# Stepwise mutation of a nanobody against a CMP/dCMP-type deaminase domain

The target was a CMP/dCMP-type deaminase domain-containing protein from the Terrabacteria group, possibly represented by a single domain. Its site comprised mainly the N-terminus, the first helix, and the neighbouring strands and turn.

Target sequence: MDFQLLIDAAKQKLGFRQLSQFAEAGSVAAALATADGQIYTGICIDTSCSMGFCAEQAAAAQMITDGQQRVLQMVAINSAGEPIPPCGRCHEFISQLDPTNHNTQVMIAAGKIMTLEELLPVDWKASK

Starting nanobody (VHH) sequence: AVQLQASGGGFVQPGGSLRLSCAASGFRLKHRLIGWFRQAPGKEREFVSAILLIGDITYYADSVKGRFTISRDNSKNTVYLQMNSLRAEDTATYYCARLLPGFTSSNFDEDDADVWGQGTQVTVSS

All structures and outcomes described here were predictions, unsupported by any affinity measurement. Each step mutated the parent, meaning the best design up to that point. Numbering is sequential along each chain rather than by an antibody scheme, and residues belong to the binder unless assigned to the target.

Initially, H31 and R32 of CDR1 met the target's turn and strand between D36 and Y40. In CDR2, L52 and I54 lay against target I39, while I57 and Y59 faced the first helix. CDR3 reached toward the target's N-terminus.

## Step 1: H31→N + I57→T + G102→L

H31→N + I57→T + G102→L gave a poorer predicted binder and was discarded. In the parent, H31 hydrogen-bonded to the backbone of target I39, I57 rested on target D8, A9 and Q12, and G102 was peripheral. The variant could not be placed reliably, leaving the responsible mutation unknown.

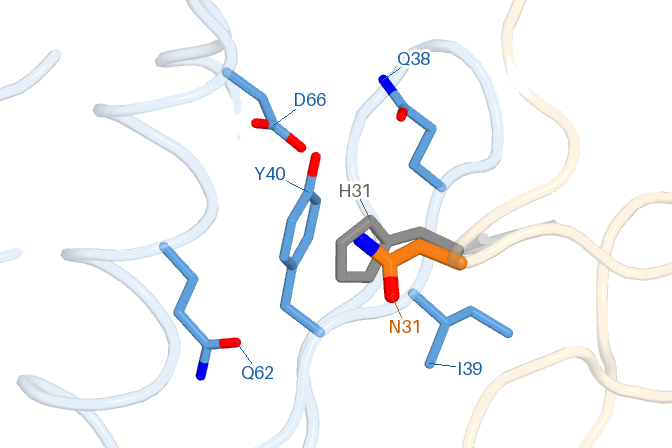
H31→N is overlaid on the parent's pose near target Q38, I39 and Y40, with the old side chain gray, the new one orange and target residues blue. Each close-up shows one of several predicted models, with close polar atoms joined by dashes; some don't hold up in repeat predictions, and the text doesn't count them.

## Step 2: I54→A + P101→F + T104→H

I54→A + P101→F + T104→H scored below the parent. I54 and P101 had both contacted target I39, and T104 had touched target D2. No dependable complex emerged, so lost nonpolar contact and crowding by the new rings were only possible explanations.

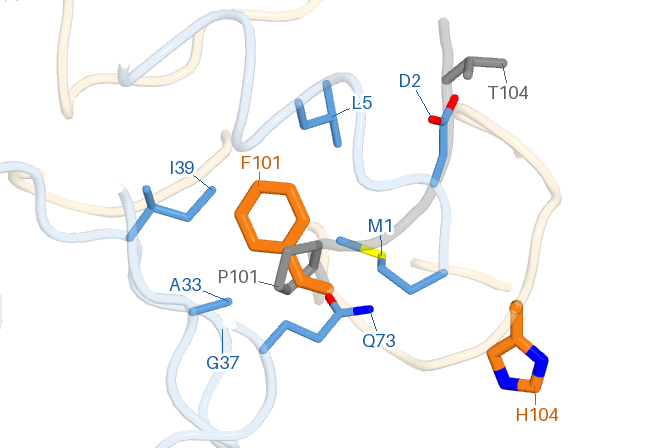
P101→F and T104→H are shown with target M1, D2, L5, G37 and I39.

## Step 3: L52→K + P101→M + G102→K

The predicted effect of L52→K + P101→M + G102→K was negative. L52 and P101 had covered target I39, but their replacements had no well-defined position on the target. A lysine charge may have been costly beside this hydrophobic surface, although no mutation was tested separately.

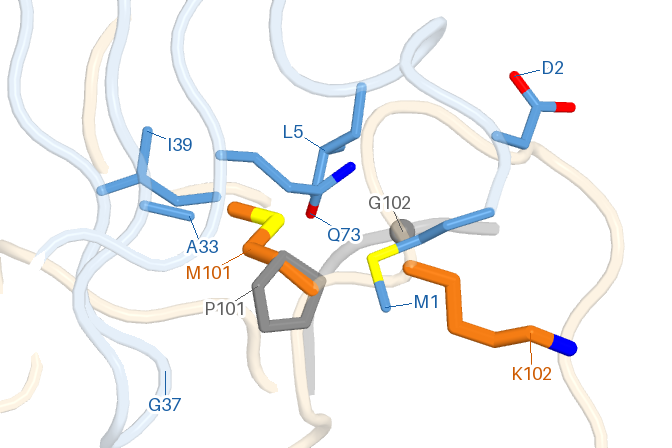
P101→M and G102→K are overlaid on the parent's pose near target D2, G37, I39 and Q73.

## Step 4: H31→V

The H31→V variant was expected to be a weaker binder, and the starting design remained the parent. Histidine had lain against target Q38 and Y40, bonding to the target I39 backbone through both its main chain and its side chain. With valine the binding mode was uncertain, perhaps because a nonpolar, β-branched side chain suited this strand edge poorly.

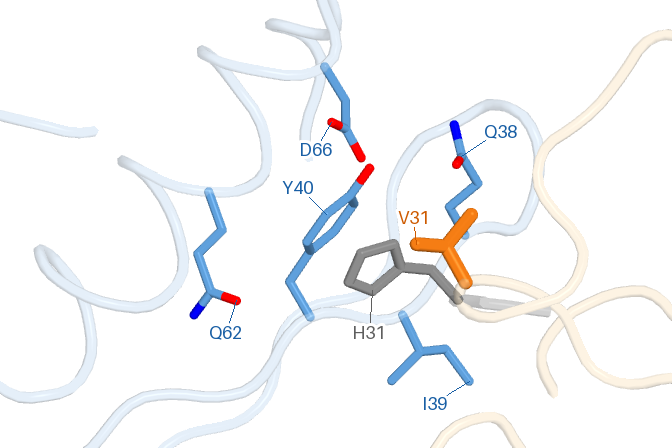
H31→V is overlaid on the parent's pose beside target Q38, I39 and Y40.

## Step 5: F103→N

F103→N produced a better predicted binder, which became the parent. This CDR3 phenylalanine had only grazed target D2 and L5, and asparagine just brushed target M1, while F108 gained contact with target L5. Replacing an underused aromatic ring may have let the loop settle differently, but the direct contacts explained little.

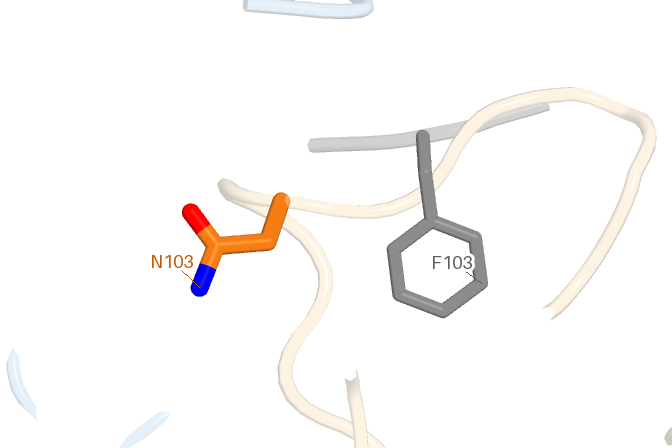
F103→N is shown with the old binder overlaid on the new pose and no target residue near enough to draw.

## Step 6: S106→T

S106→T scored above the parent and was kept. Serine had made a backbone hydrogen bond to target D2, whereas threonine sat against target Q4 and L5 at the start of the helix. L52 gained contact with target L5 as F108 lost it, the G102 backbone bonded to target Q73, and N103 met target M1. The added methyl group plausibly helped seat CDR3 on the helix.

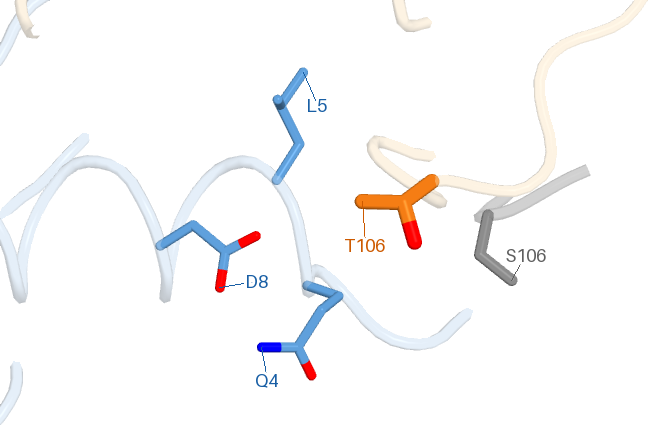
S106→T is shown with target Q4, L5 and D8.

## Step 7: T104→A

T104→A had a positive predicted effect and was carried forward. By now, T104 formed main-chain hydrogen bonds with target Q4 and L5 and contacted target F3, L6 and Q73. Alanine kept all but the last contact, suggesting that the threonine hydroxyl was dispensable. Elsewhere, P101 reached target A33 and L52 left target L5.

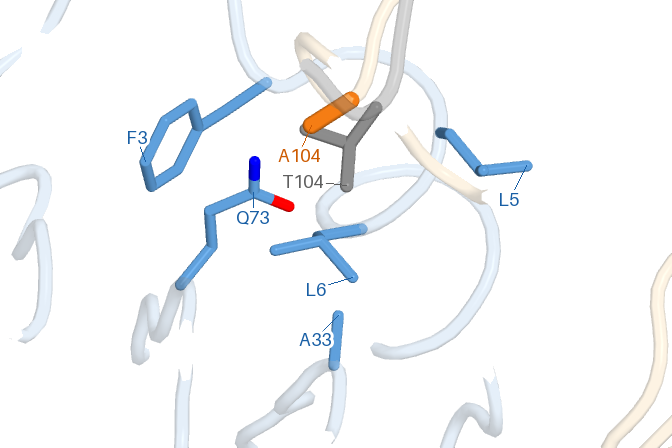
T104→A is shown with target F3, L5, L6 and Q73.

## Step 8: H31→N

H31→N scored about level with the parent and was not adopted. Asparagine preserved the contacts with target Q38 and Y40 and the main-chain pairing with target I39, but lacked histidine's side-chain hydrogen bond. I54 gained contact with target Y40. This smaller polar residue apparently filled most of histidine's role.

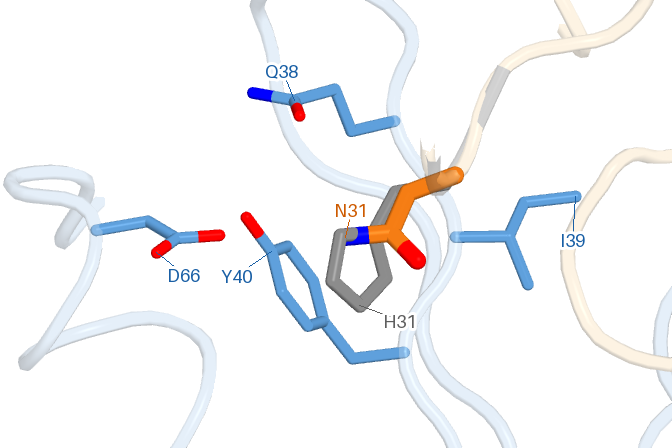
H31→N is shown with target Q38, I39, Y40 and D66.

## Step 9: Y59→R

Y59→R gave a much poorer predicted binder. Tyrosine had lain on target L5 and D8 and hydrogen-bonded to the latter, whereas the arginine variant had no trustworthy placement. Although arginine can pair with aspartate, it probably could not replace a ring that covered leucine while positioning a hydroxyl.

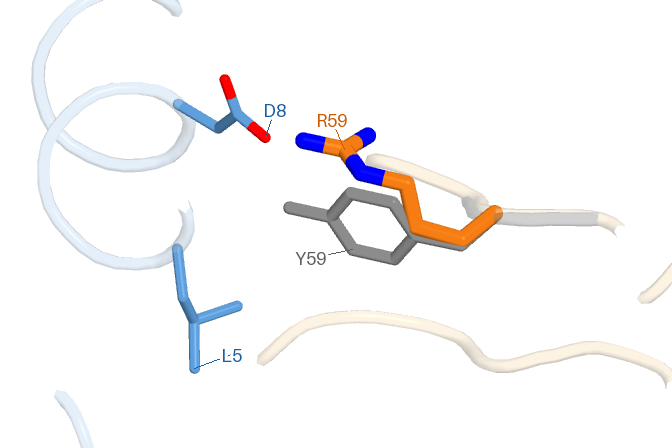
Y59→R is overlaid on the parent's pose beside target L5 and D8.

## Step 10: G55→Q

G55→Q scored far below the parent. This CDR2 glycine had lightly touched target Q12, and the variant's interface could not be established. Glutamine may have been too large for the space beside the helix.

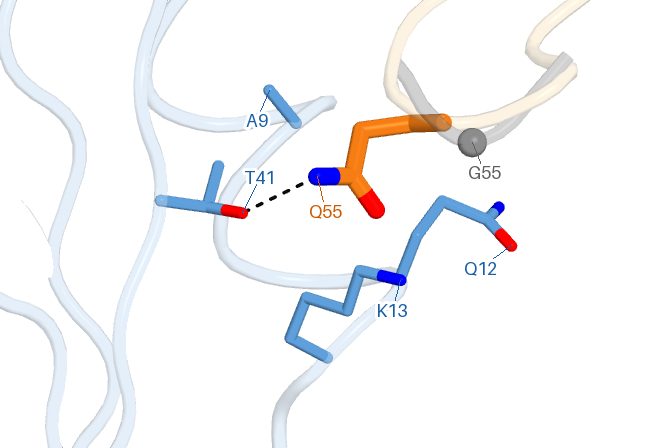
G55→Q is shown with target A9, Q12, K13 and T41.

## Step 11: H31→Y

With H31→Y, the nanobody was expected to be a much weaker binder. Histidine's fit against target Q38, I39 and Y40 gave way to an uncertain arrangement. The larger ring may have kept the two backbones from pairing.

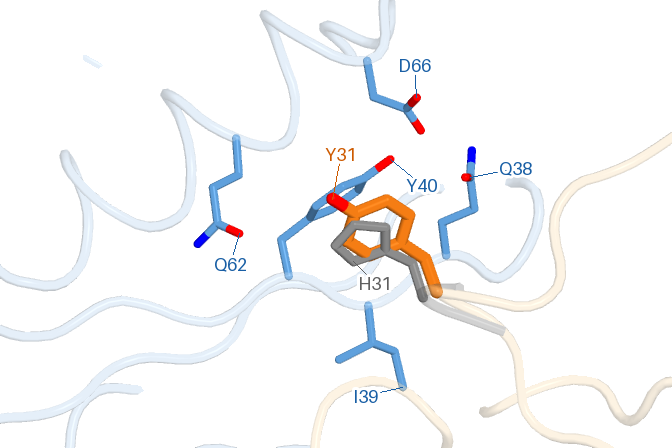
H31→Y is shown with target Q38, I39, Y40, Q62 and D66.

## Step 12: L100→V

The predicted effect of L100→V was strongly negative. Valine pressed against target D36 and G37, which leucine had only skimmed, and P101 gained packing and a main-chain bond with target M1. However, Y59 lost its hydrogen bond to target D8, L33 left target L5, and P101 left target A33. Closer contact at the turn seemingly disturbed the fit elsewhere.

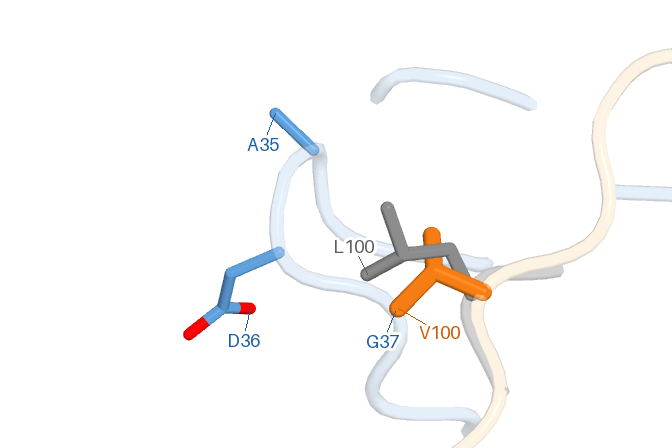
L100→V is shown with target A35, D36 and G37.

## Step 13: H31→A

H31→A yielded a far poorer predicted binder, with no reliable bound arrangement. Alanine could in principle keep the main-chain bond to target I39, so the result suggested that side-chain contact with target Q38 and Y40 also mattered.

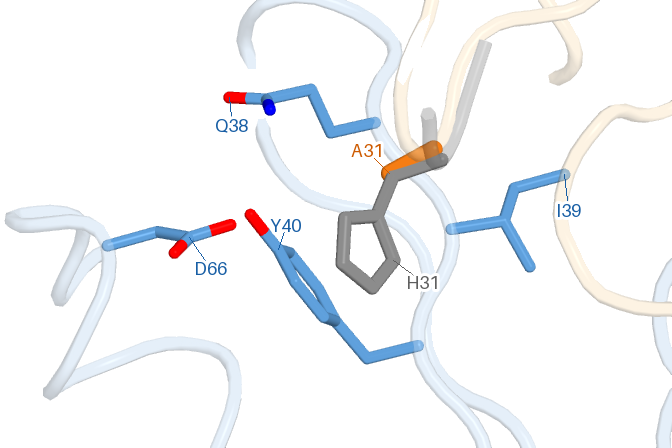
H31→A is shown with target Q38, I39, Y40 and D66.

## Step 14: L53→V + G102→V + T106→G

L53→V + G102→V + T106→G scored far below the parent. Position 53 made no lasting contact in either form. Position 102 lost its backbone bond to target Q73 and merely grazed target D2, while position 106 gave up target Q4 and L5. I54 gained target Y40 and T41, but the losses of step 12 recurred. A loosened CDR3 was a plausible cause, though not attributable to one mutation.

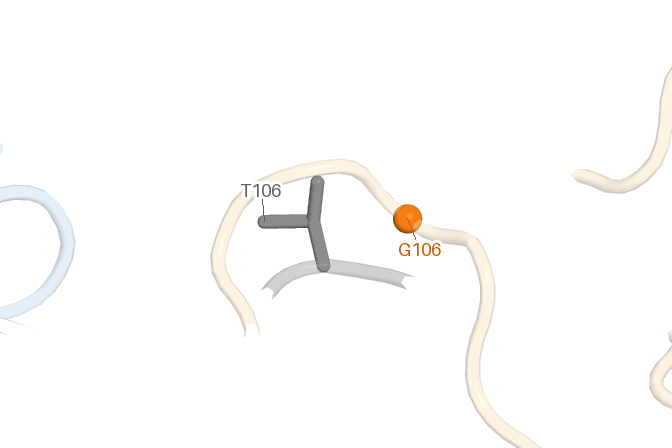
T106→G is shown with the old binder overlaid on the new pose and no target residue within drawing range.

## Step 15: R28→N + G55→I + L100→A

R28→N + G55→I + L100→A had a large negative predicted effect. The original residues had made only glancing contacts: R28 with target D66, G55 with target Q12, and L100 with target D36 and G37. The variant's contacts were indeterminate, but the outcome was consistent with the earlier sensitivity of positions 55 and 100.

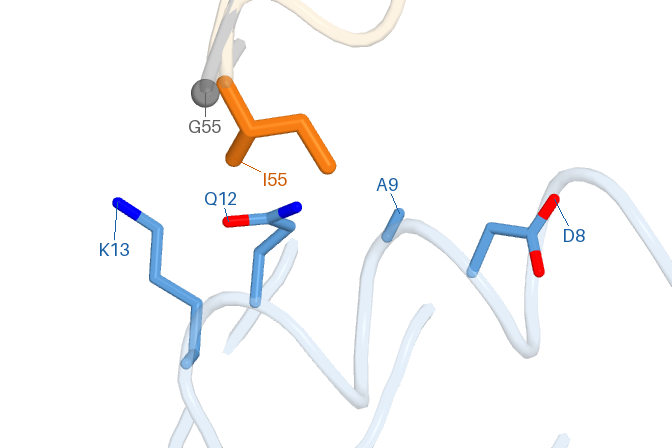
G55→I is shown with target D8, A9, Q12 and K13.

## Step 16: H31→N + I54→V + G102→L

The H31→N + I54→V + G102→L variant was expected to be a stronger binder and replaced the parent from step 7. N31 behaved as in step 8, V54 contacted target T41 as well as I39, and L102 kept the backbone bond to target Q73. K30 gained a salt bridge with target D66, while P101 left target A33.

H31→N alone had been neutral, so the gain presumably involved the other mutations or the combination. Step 1 also included H31→N and G102→L, but with I57→T and a different parent, suggesting that context mattered.

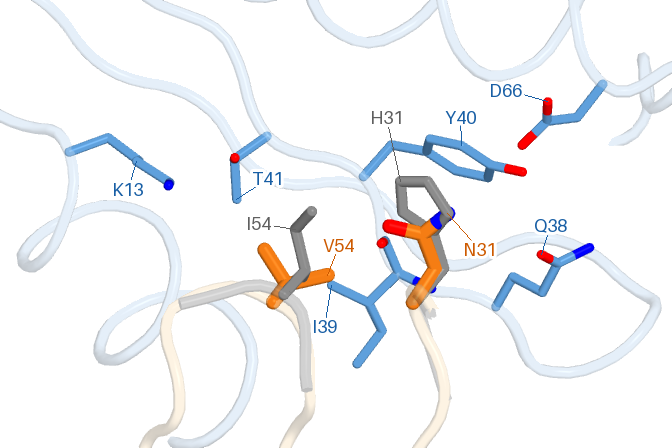
H31→N and I54→V are shown with target Q38, I39, Y40, T41 and D66.

## Step 17: L33→W

L33→W made a much poorer predicted binder. The leucine had been in marginal contact with target L5, and no convincing complex was obtained with tryptophan. Light contact apparently did not mean that there was room for an indole ring.

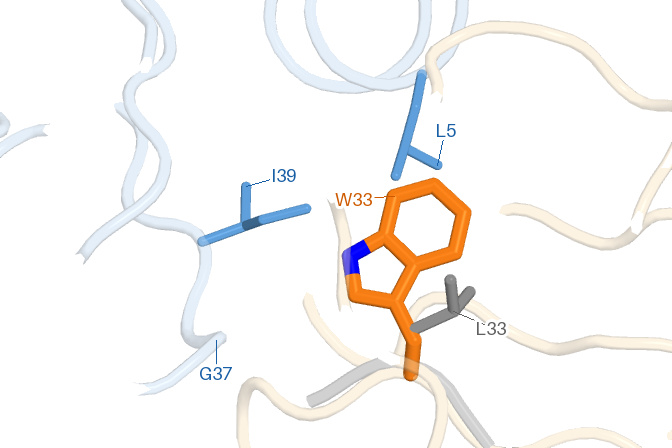
L33→W is overlaid on the parent's pose near target L5, G37 and I39.

## Step 18: G55→A + I57→V + A104→F

G55→A + I57→V + A104→F scored above the parent and was kept. A55 settled against target A9 and Q12, while V57 gave up target A9 but retained target D8 and Q12. F104 preserved the main-chain bonds to target Q4 and L5 and the contacts with target L6 and Q73. It left target F3 and extended onto target L5, A33 and I39, as P101 withdrew from target G37 and I39.

In addition, the N31 side chain bonded to the target I39 backbone, the V54 backbone bonded to target K13, and L52 regained target L5. The phenyl ring appeared to fill a hydrophobic pocket between helix and strands, but its contribution was not separated from those of the CDR2 mutations.

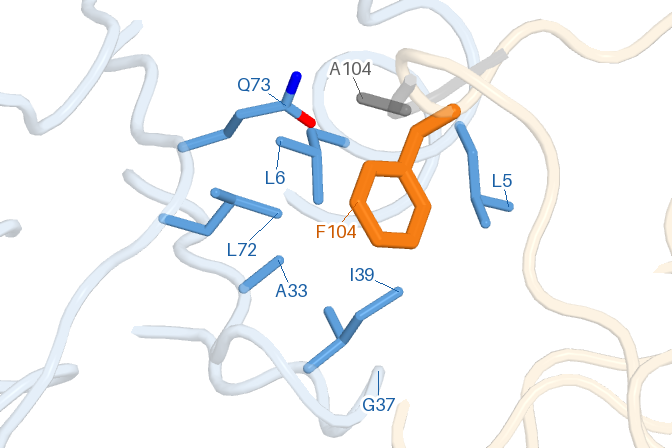
A104→F is shown with target L5, L6, A33, I39 and Q73.

## The resulting design

The design from step 18 was the best overall and a far better predicted binder than the start, with a confidently modelled interface. It carried H31→N + I54→V + G55→A + I57→V + G102→L + F103→N + T104→F + S106→T.

Final sequence: AVQLQASGGGFVQPGGSLRLSCAASGFRLKNRLIGWFRQAPGKEREFVSAILLVADVTYYADSVKGRFTISRDNSKNTVYLQMNSLRAEDTATYYCARLLPLNFSTNFDEDDADVWGQGTQVTVSS

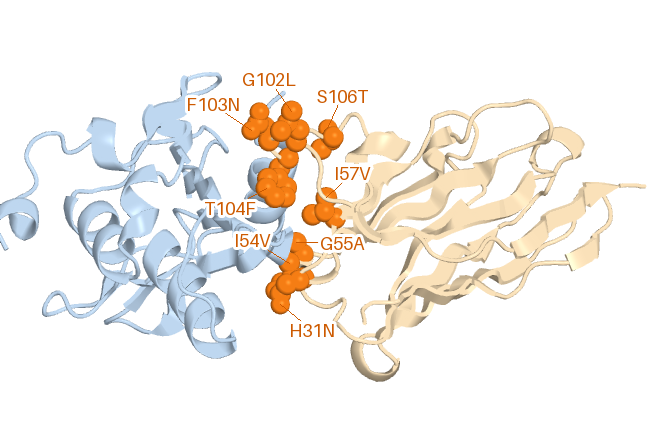
The whole final complex is shown with the target pale blue, the binder pale orange and side chains that differ from the start as orange spheres.

## What the predictions favoured

The predictions favoured nonpolar coverage of target L5, L6, A33 and I39, supplied by F104, L52, L33 and Y59. Along the helix, they favoured tyrosine at 59 for its bond to target D8, threonine at 106, and compact aliphatic residues at 54, 55 and 57. Those aliphatic residues and F104 were tested only in combinations.

Polar contacts framed this patch. Position 31 suited a medium-sized polar residue, histidine or asparagine, paired with the target I39 backbone. R32, never varied, formed a salt bridge with target D36. Asparagine was preferred over phenylalanine at 103, where it ultimately bonded to target Q73, and the backbone at 103 and 104 paired with target F3, Q4 and L5.

The predictions disfavoured valine, alanine or tyrosine at 31, tryptophan at 33, glutamine and probably other large residues at 55, arginine at 59, and shortening of L100. Positions 33, 55 and 100 had hardly touched the target when mutated, so sparse contact was a poor guide to where change would be tolerated.